Fitting a helical minibinder to a rhodanese domain

A surface that mixes nonpolar patches with charged groups poses a double problem: a binder must cover the hydrocarbon without stranding a charge away from water. The site considered here, on a rhodanese domain-containing protein from Psittacicella, is such a surface, built from helices and loops. All structures and effects on binding described below are computed, not measured.

The target sequence is: MSRLQQVKTISIQEVTKLLDENANICLFDMRTEDEYIAAHIPGAVHLTAENFHEEAEHFDENTMIIFYCYRGNASKVQALDLMAQGVENVYSMDGGITAWAKEGYQLVTG

The starting minibinder, 87 residues long, is: SKELLREILKMIENFEKKFEEYKGKVKNKYSEKVIKAGKWVLDALKEPKEEVLKANKTEEEYEEAKEIVKELINLFKFHVRMAELAQ

Here is the predicted structure of the unmutated complex.
Amino acid sequence: MSRLQQVKTISIQEVTKLLDENANICLFDMRTEDEYIAAHIPGAVHLTAENFHEEAEHFDENTMIIFYCYRGNASKVQALDLMAQGVENVYSMDGGITAWAKEGYQLVTG
Amino acid sequence: SKELLREILKMIENFEKKFEEYKGKVKNKYSEKVIKAGKWVLDALKEPKEEVLKANKTEEEYEEAKEIVKELINLFKFHVRMAELAQ
């Protein structure tokens, strides 16, 4: 990996702001389906290959693709992999859903 | 607990075996992408594996490590499925 291709991270505070602004983002929850159904960040899509393809049909050059998981481990790996494939607008949310919940931000079911 | 530790280590061992099996398959542009993702997953598994092998871990620390390991292994499965859909 070149020194210019490093994982981009985004804070939970920045994600909250983007959601409040109704920004052009796509937020993927990398946890299990059961964990997603029990509680997830508003507007997040459960990451499956099928759901990624479906959402990707609507990406444009300005869409921010944001991955989150439990604490930010798997999401960094996924963001780094997409960046290595040339996708520039991809981010890993630092601290994952654990940090989100600890700050008291909104979670939804379903 | 020692049962959770054994479970976590077995999860990692099973992934390592499945990844080696995958690497032995016919190479094409789709499988090469999966292999790259698997190598990144394998590298990322080192930290939680090292953590659970340390002494004096709590049950919560084992549960946390198990979640991290599960998510990393599922990421590999995601990439396998992505390749299947692309073919």
């Amino acid at each position: 990996m070149s020194r210019l291709q490093q994982v981009k991270t985004i804070s939970i505070q920045e994600v909250t702001k983007l959601l409040d602004e109704n920004a052009n983002i796509c937020l993927f929850d990398m946890r299990t389906e059961d964990e997603y159904i029990a509680a997830h960040i508003p507007g997040a899509v459960h990451l499956t290959a099928e759901n990624f393809h479906e959402e990707a049909e609507h990406f444009d050059e300005n869409t921010m693709i944001i991955f989150y998981c439990y604490r930010g481990n798997a999401s960094k790996v996924q963001a780094l992999d997409l960046m290595a494939q040339g996708v520039e607008n991809v981010y890993s949310m630092d601290g994952g859903i654990t940090a989100w919940a600890k700050e008291g931000y909104q979670l939804v079911t379903g | 607990s020692k049962e959770l530790l054994r479970e976590i280590l077995k999860m990692i061992e099973n992934f390592e075996k499945k990844f080696e099996e995958y690497k032995g398959k016919v190479k094409n542009k789709y499988s090469e992408k999966v292999i790259k993702a698997g190598k990144w997953v394998l590298d990322a598994l080192k930290e939680p594996k090292e953590e659970v092998l340390k002494a004096n871990k709590t049950e919560e620390e084992y549960e946390e490590a198990k979640e991290i390991v599960k998510e990393l292994i599922n990421l590999f499965k995601f990439h396998v499925r992505m390749a299947e859909l692309a073919q």

The binder's third helix supplies most of the interface. One end meets the target's loop at Y70 and R71, the middle lies against target A74, V77 and Q78, and the other end covers target A49, F52 and H53. The second helix reaches toward target L80, D81 and A84. Each variant is compared with the parent, the best design up to that point, and substitutions always refer to the binder.

The first variant, I68V with M82T, ranks worse. On the third helix, valine 68 still meets target N73, but threonine 82 only grazes target A49 and H53, where methionine lay against both and against F52. The short, polar side chain probably leaves this patch poorly covered, although the valine may share the blame.

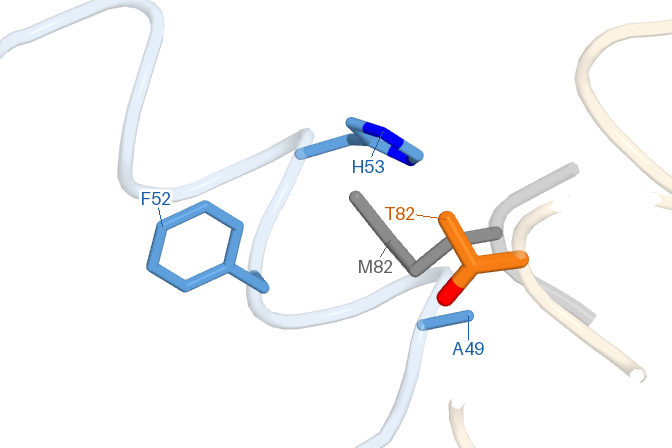
M82T beside target A49, F52 and H53, with the old side chain in gray, the new one in orange and target residues in blue. The close-ups each come from a single predicted structure, whose polar contacts are dashed; a bond that most other predictions lack is treated as absent in the text.

With K33L and E67R, predicted affinity increases. Leucine 33, on the second helix, rests against target Q85, which lysine hardly reached. On the third helix, arginine 67 adds a hydrogen bond to target Y70 and removes a negative charge near target E35, though binder K70 loses its salt bridge to E35. Either substitution could account for the gain, and this variant becomes the parent.

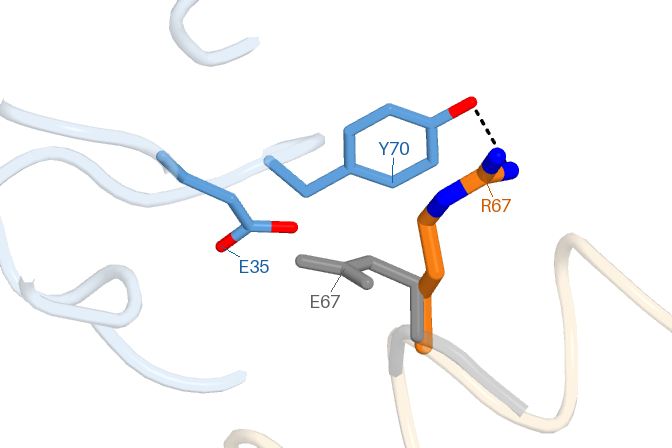
E67R with target E35 and Y70.

Combining I35V and W40Y, both on the second helix, gives a design that outperforms the parent in silico. Position 35 has no lasting target contact with either residue. In the parent, W40 lies against target R3, L80 and D81; tyrosine keeps the latter two and exchanges R3 for A84. The smaller ring may sit more comfortably here, but an indirect effect of valine cannot be excluded. Both substitutions are carried forward.

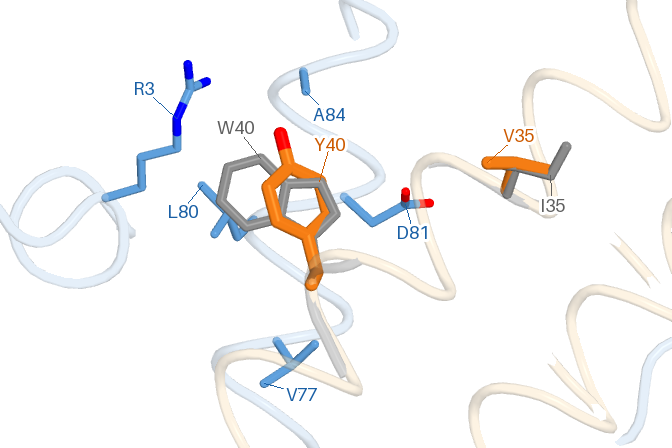
W40Y and I35V, with target R3, V77, L80, D81 and A84.

The variant carrying R67E and F78H ranks far worse. It cannot be placed reliably on the target, so its contacts are unknown. In the parent, F78 lies against target L47, T48, A49 and F52, a largely nonpolar patch that would suit histidine less well. Since the starting design docks with glutamate at 67, F78H is the stronger suspect.

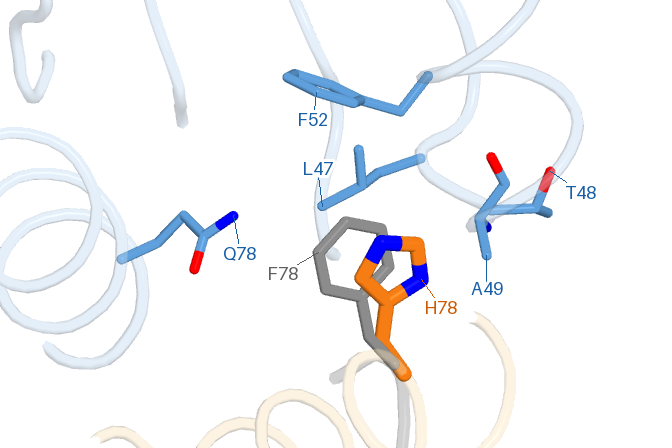
F78H, with the variant laid onto the parent's pose, near target L47, T48, A49 and F52.

Predicted affinity decreases with Y40I and L72Y. Isoleucine 40 retains target D81 but gives up L80 and A84. Tyrosine 72 keeps leucine's contacts with target A74 and V77 and extends to N73, while binder I68 loses its own contact with N73. The bulky ring may be displacing its neighbor, though the two substitutions cannot be separated.

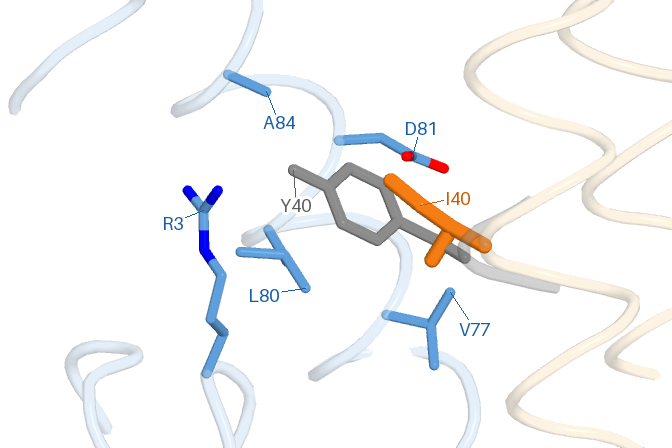
Y40I with target V77, L80, D81 and A84.

The pair N14L and R67D underperforms in silico. Position 14, on the first helix, stays away from the target. Aspartate 67 trades the hydrogen bond with target Y70 for a salt bridge to target R71, and binder K70 pairs with target E35 again, while binder E64 slips off Y70. These mixed changes do not clearly explain the decline, but they show that added salt bridges need not improve a design.

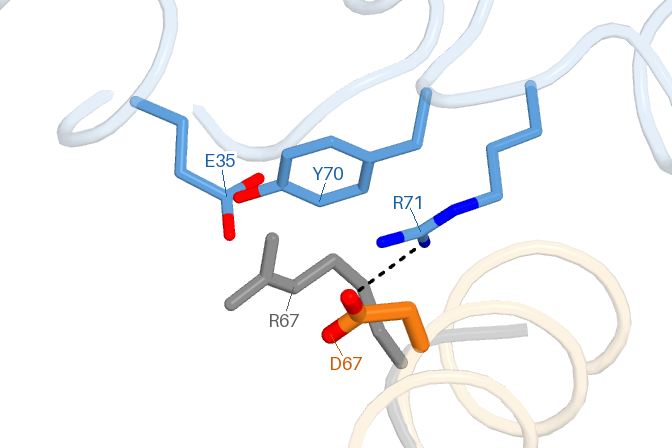
R67D with target E35, Y70 and R71.

A variant with A37I and R81N also ranks worse. Binder R81 lay along target A49 and formed a salt bridge with E50, whereas asparagine holds no steady contact. On the second helix, isoleucine 37 presses on target D81, which alanine only brushed, and binder L33 and Y40 lose their contacts with target Q85 and D81, respectively. Crowding at 37 and lost reach at 81 are both plausible causes.

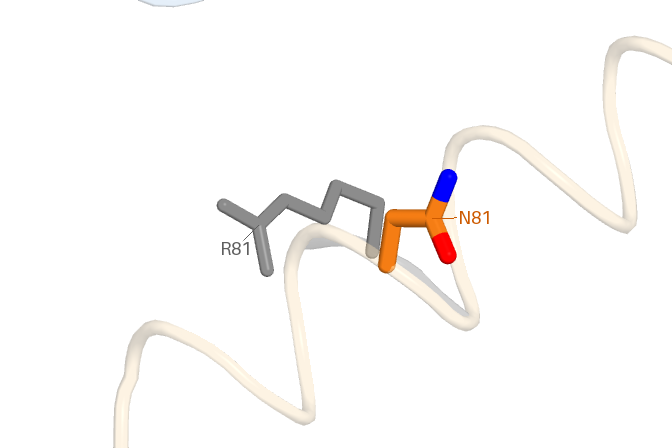
R81N, with the parent laid onto the variant's pose and no target residue close enough to be drawn.

Introducing A37M and A44F lowers predicted affinity. Both alanines of the second helix scarcely touched the target; now methionine meets target V77 and D81, and phenylalanine meets V77. Meanwhile binder Y40, E64 and I68 lose contact with target L80, Y70 and N73, respectively. The added bulk appears to shift the binder more than it fills empty space.

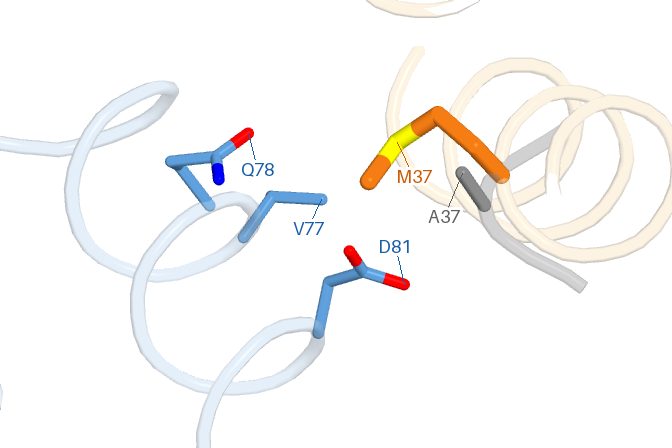
A37M with target V77, Q78 and D81.

I68L together with E71R underperforms by a wide margin in silico, and no trustworthy binding geometry emerges. In the parent, I68 touches target N73, and E71 accepts a hydrogen bond from the backbone of target Y70, despite lying near the like charge of target E35. Arginine cannot act as that acceptor and would bring positive charge toward target R31 and R71. This is a likely explanation, although leucine is not tested alone.

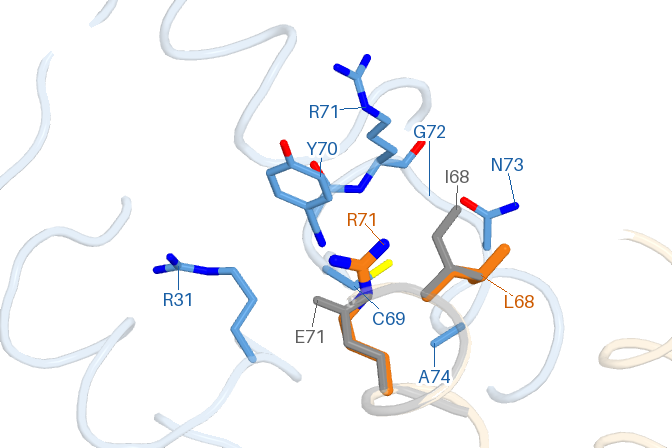
E71R and I68L, with the variant laid onto the parent's pose, beside target R31 and the stretch from C69 to A74.

When A37R is paired with K70L, the design ranks worse. Position 70 merely skims target T32 as either lysine or leucine. Arginine 37 forms a salt bridge with target D81, but binder Y40 loses D81 and binder L33 loses target Q85, just as in the variant with isoleucine at 37. Even a complementary charge seems unable to repay the cost of bulk here.

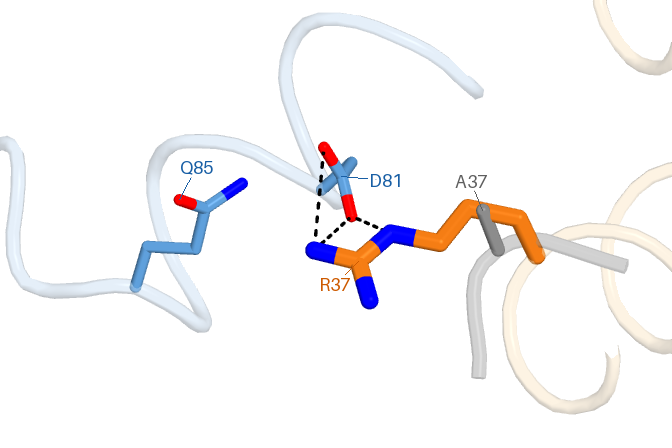
A37R with target D81 and Q85.

The substitutions I68M and R81E leave predicted affinity about the same, and the parent is retained. Methionine 68 keeps the contact with target N73. Glutamate 81 gives up the salt bridge to target E50 and only brushes A49. Unless methionine compensates, that bridge contributes little, which shifts suspicion toward A37I in the earlier variant containing R81N.

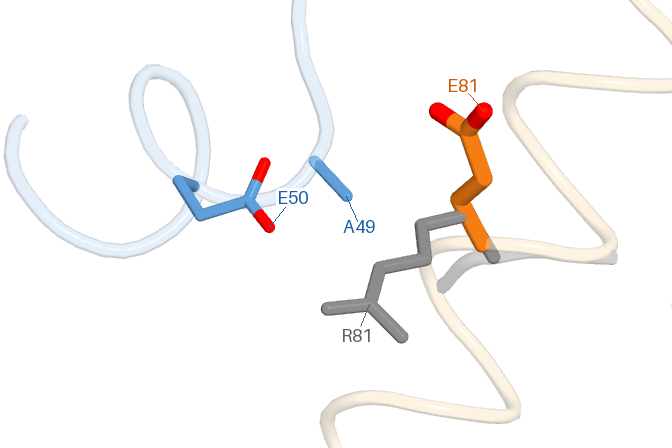
R81E with target A49 and E50.

With A37I and H79F, predicted affinity decreases sharply. Phenylalanine 79, on the third helix, lies against target Q78 and D81 but cannot make histidine's hydrogen bond to Q78. Isoleucine 37 again meets target D81, with the same losses at binder L33 and Y40, and binder L75 leaves target Q78. The drop exceeds that of the other A37I variant, suggesting an extra cost for covering these polar groups with a nonpolar ring.

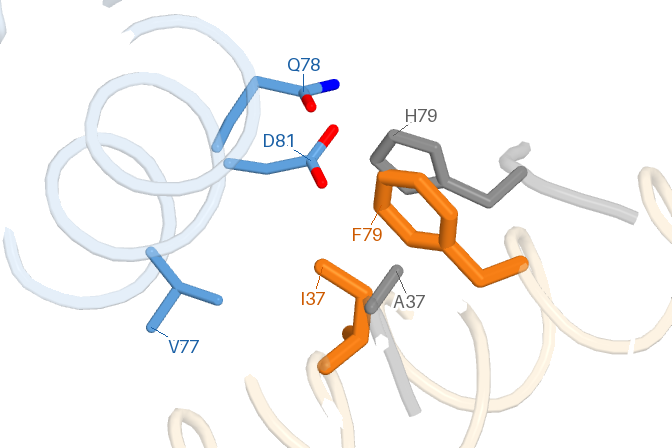
H79F and A37I, with target V77, Q78 and D81.

The conservative pair E64D and L72I ranks level with the parent and is not adopted. Aspartate 64 preserves the salt bridge to target R71 and adds a hydrogen bond to target Y70. Isoleucine 72 keeps target A74 but loses V77. Either both changes are minor or their effects cancel.

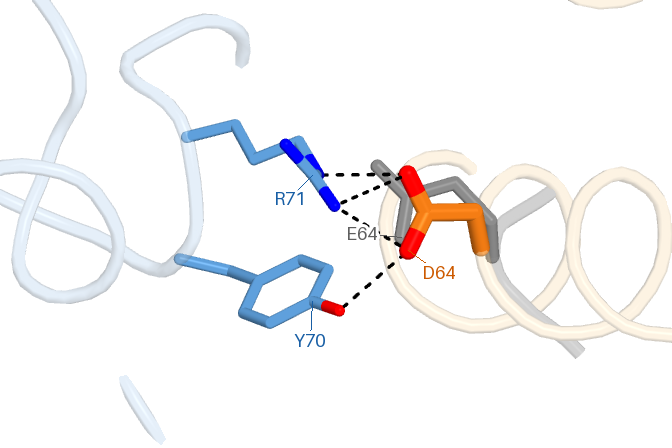
E64D with target Y70 and R71.

Y40N with A44S makes no appreciable difference in silico. Serine 44, like alanine, only grazes target V77. Asparagine 40 replaces the ring's packing against target L80, D81 and A84 with a hydrogen bond to D81, and binder H79 gains one to D81 as well. Polar bonding can apparently stand in for aromatic packing here, an option isoleucine lacked. The parent is kept.

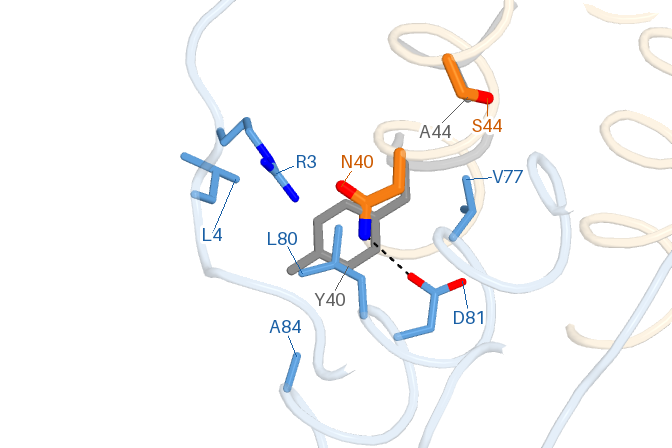
Y40N and A44S, with target V77, L80, D81 and A84.

For K70L and L85M, the ranking is again essentially unchanged, and neither is carried forward. Methionine 85 covers target A49, E50 and H53 as leucine did, and position 70 remains marginal to the interface. The tolerance of K70L here points to A37R as the liability in their earlier pairing.

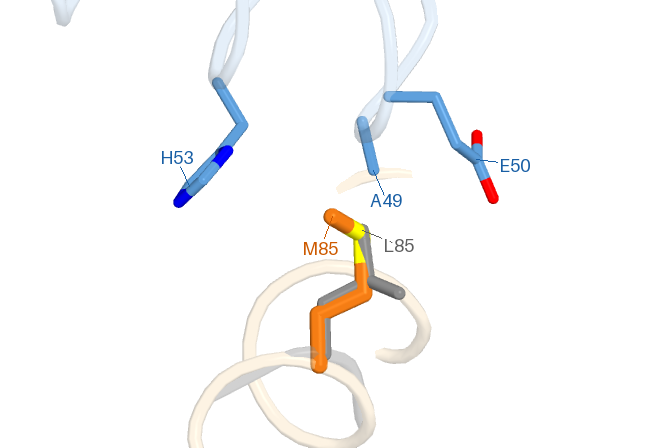
L85M with target A49, E50 and H53.

Y40N combined with R67E performs about as well as the parent in silico and does not replace it. Asparagine again bonds to target D81. Glutamate 67 loses the hydrogen bond to target Y70 and sits near target E35, but binder K70 recovers its salt bridge to E35, perhaps in compensation. Arginine 67 thus appears dispensable, strengthening the inference that F78H caused the earlier large decline.

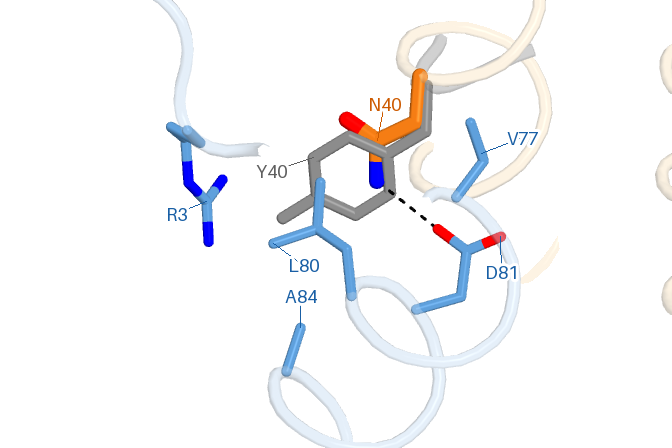
Y40N with target V77, L80, D81 and A84.

The best design overall is the third variant, which carries K33L, I35V, W40Y and E67R. It ranks far better than the starting binder, and its interface is predicted with confidence.

Its sequence is: SKELLREILKMIENFEKKFEEYKGKVKNKYSELVVKAGKYVLDALKEPKEEVLKANKTEEEYEEAKRIVKELINLFKFHVRMAELAQ

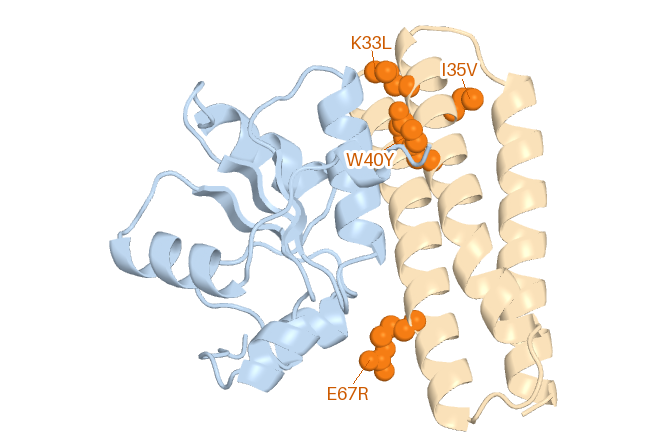
The final complex, with the target in pale blue, the binder in pale orange and side chains that differ from the start as orange spheres.

For this target, the predictions favor a third helix with substantial nonpolar side chains: F78 and M82 over the patch around target A49 and F52, and leucine or methionine at 85 beside them. Binder L75, never varied, covers target M30, V77 and Q78, while 68 accepts isoleucine or methionine and 72 leucine or isoleucine. Among polar contacts, the predictions favor E71 against the backbone of target Y70, H79 against target Q78, and an acid at 64 for target R71. The charges at binder 67, 70 and 81 appear more negotiable.

On the second helix, the favored pattern is leucine at 33, small residues at 37 and 44, and tyrosine or asparagine at 40 facing target D81. Since every substitution is tested with a partner, these assignments remain inferences. The changes to avoid, by these predictions, are bulk at 37, a large ring at 72, polar replacements at 78 or 82, charge reversal at 71 and a purely nonpolar ring at 79.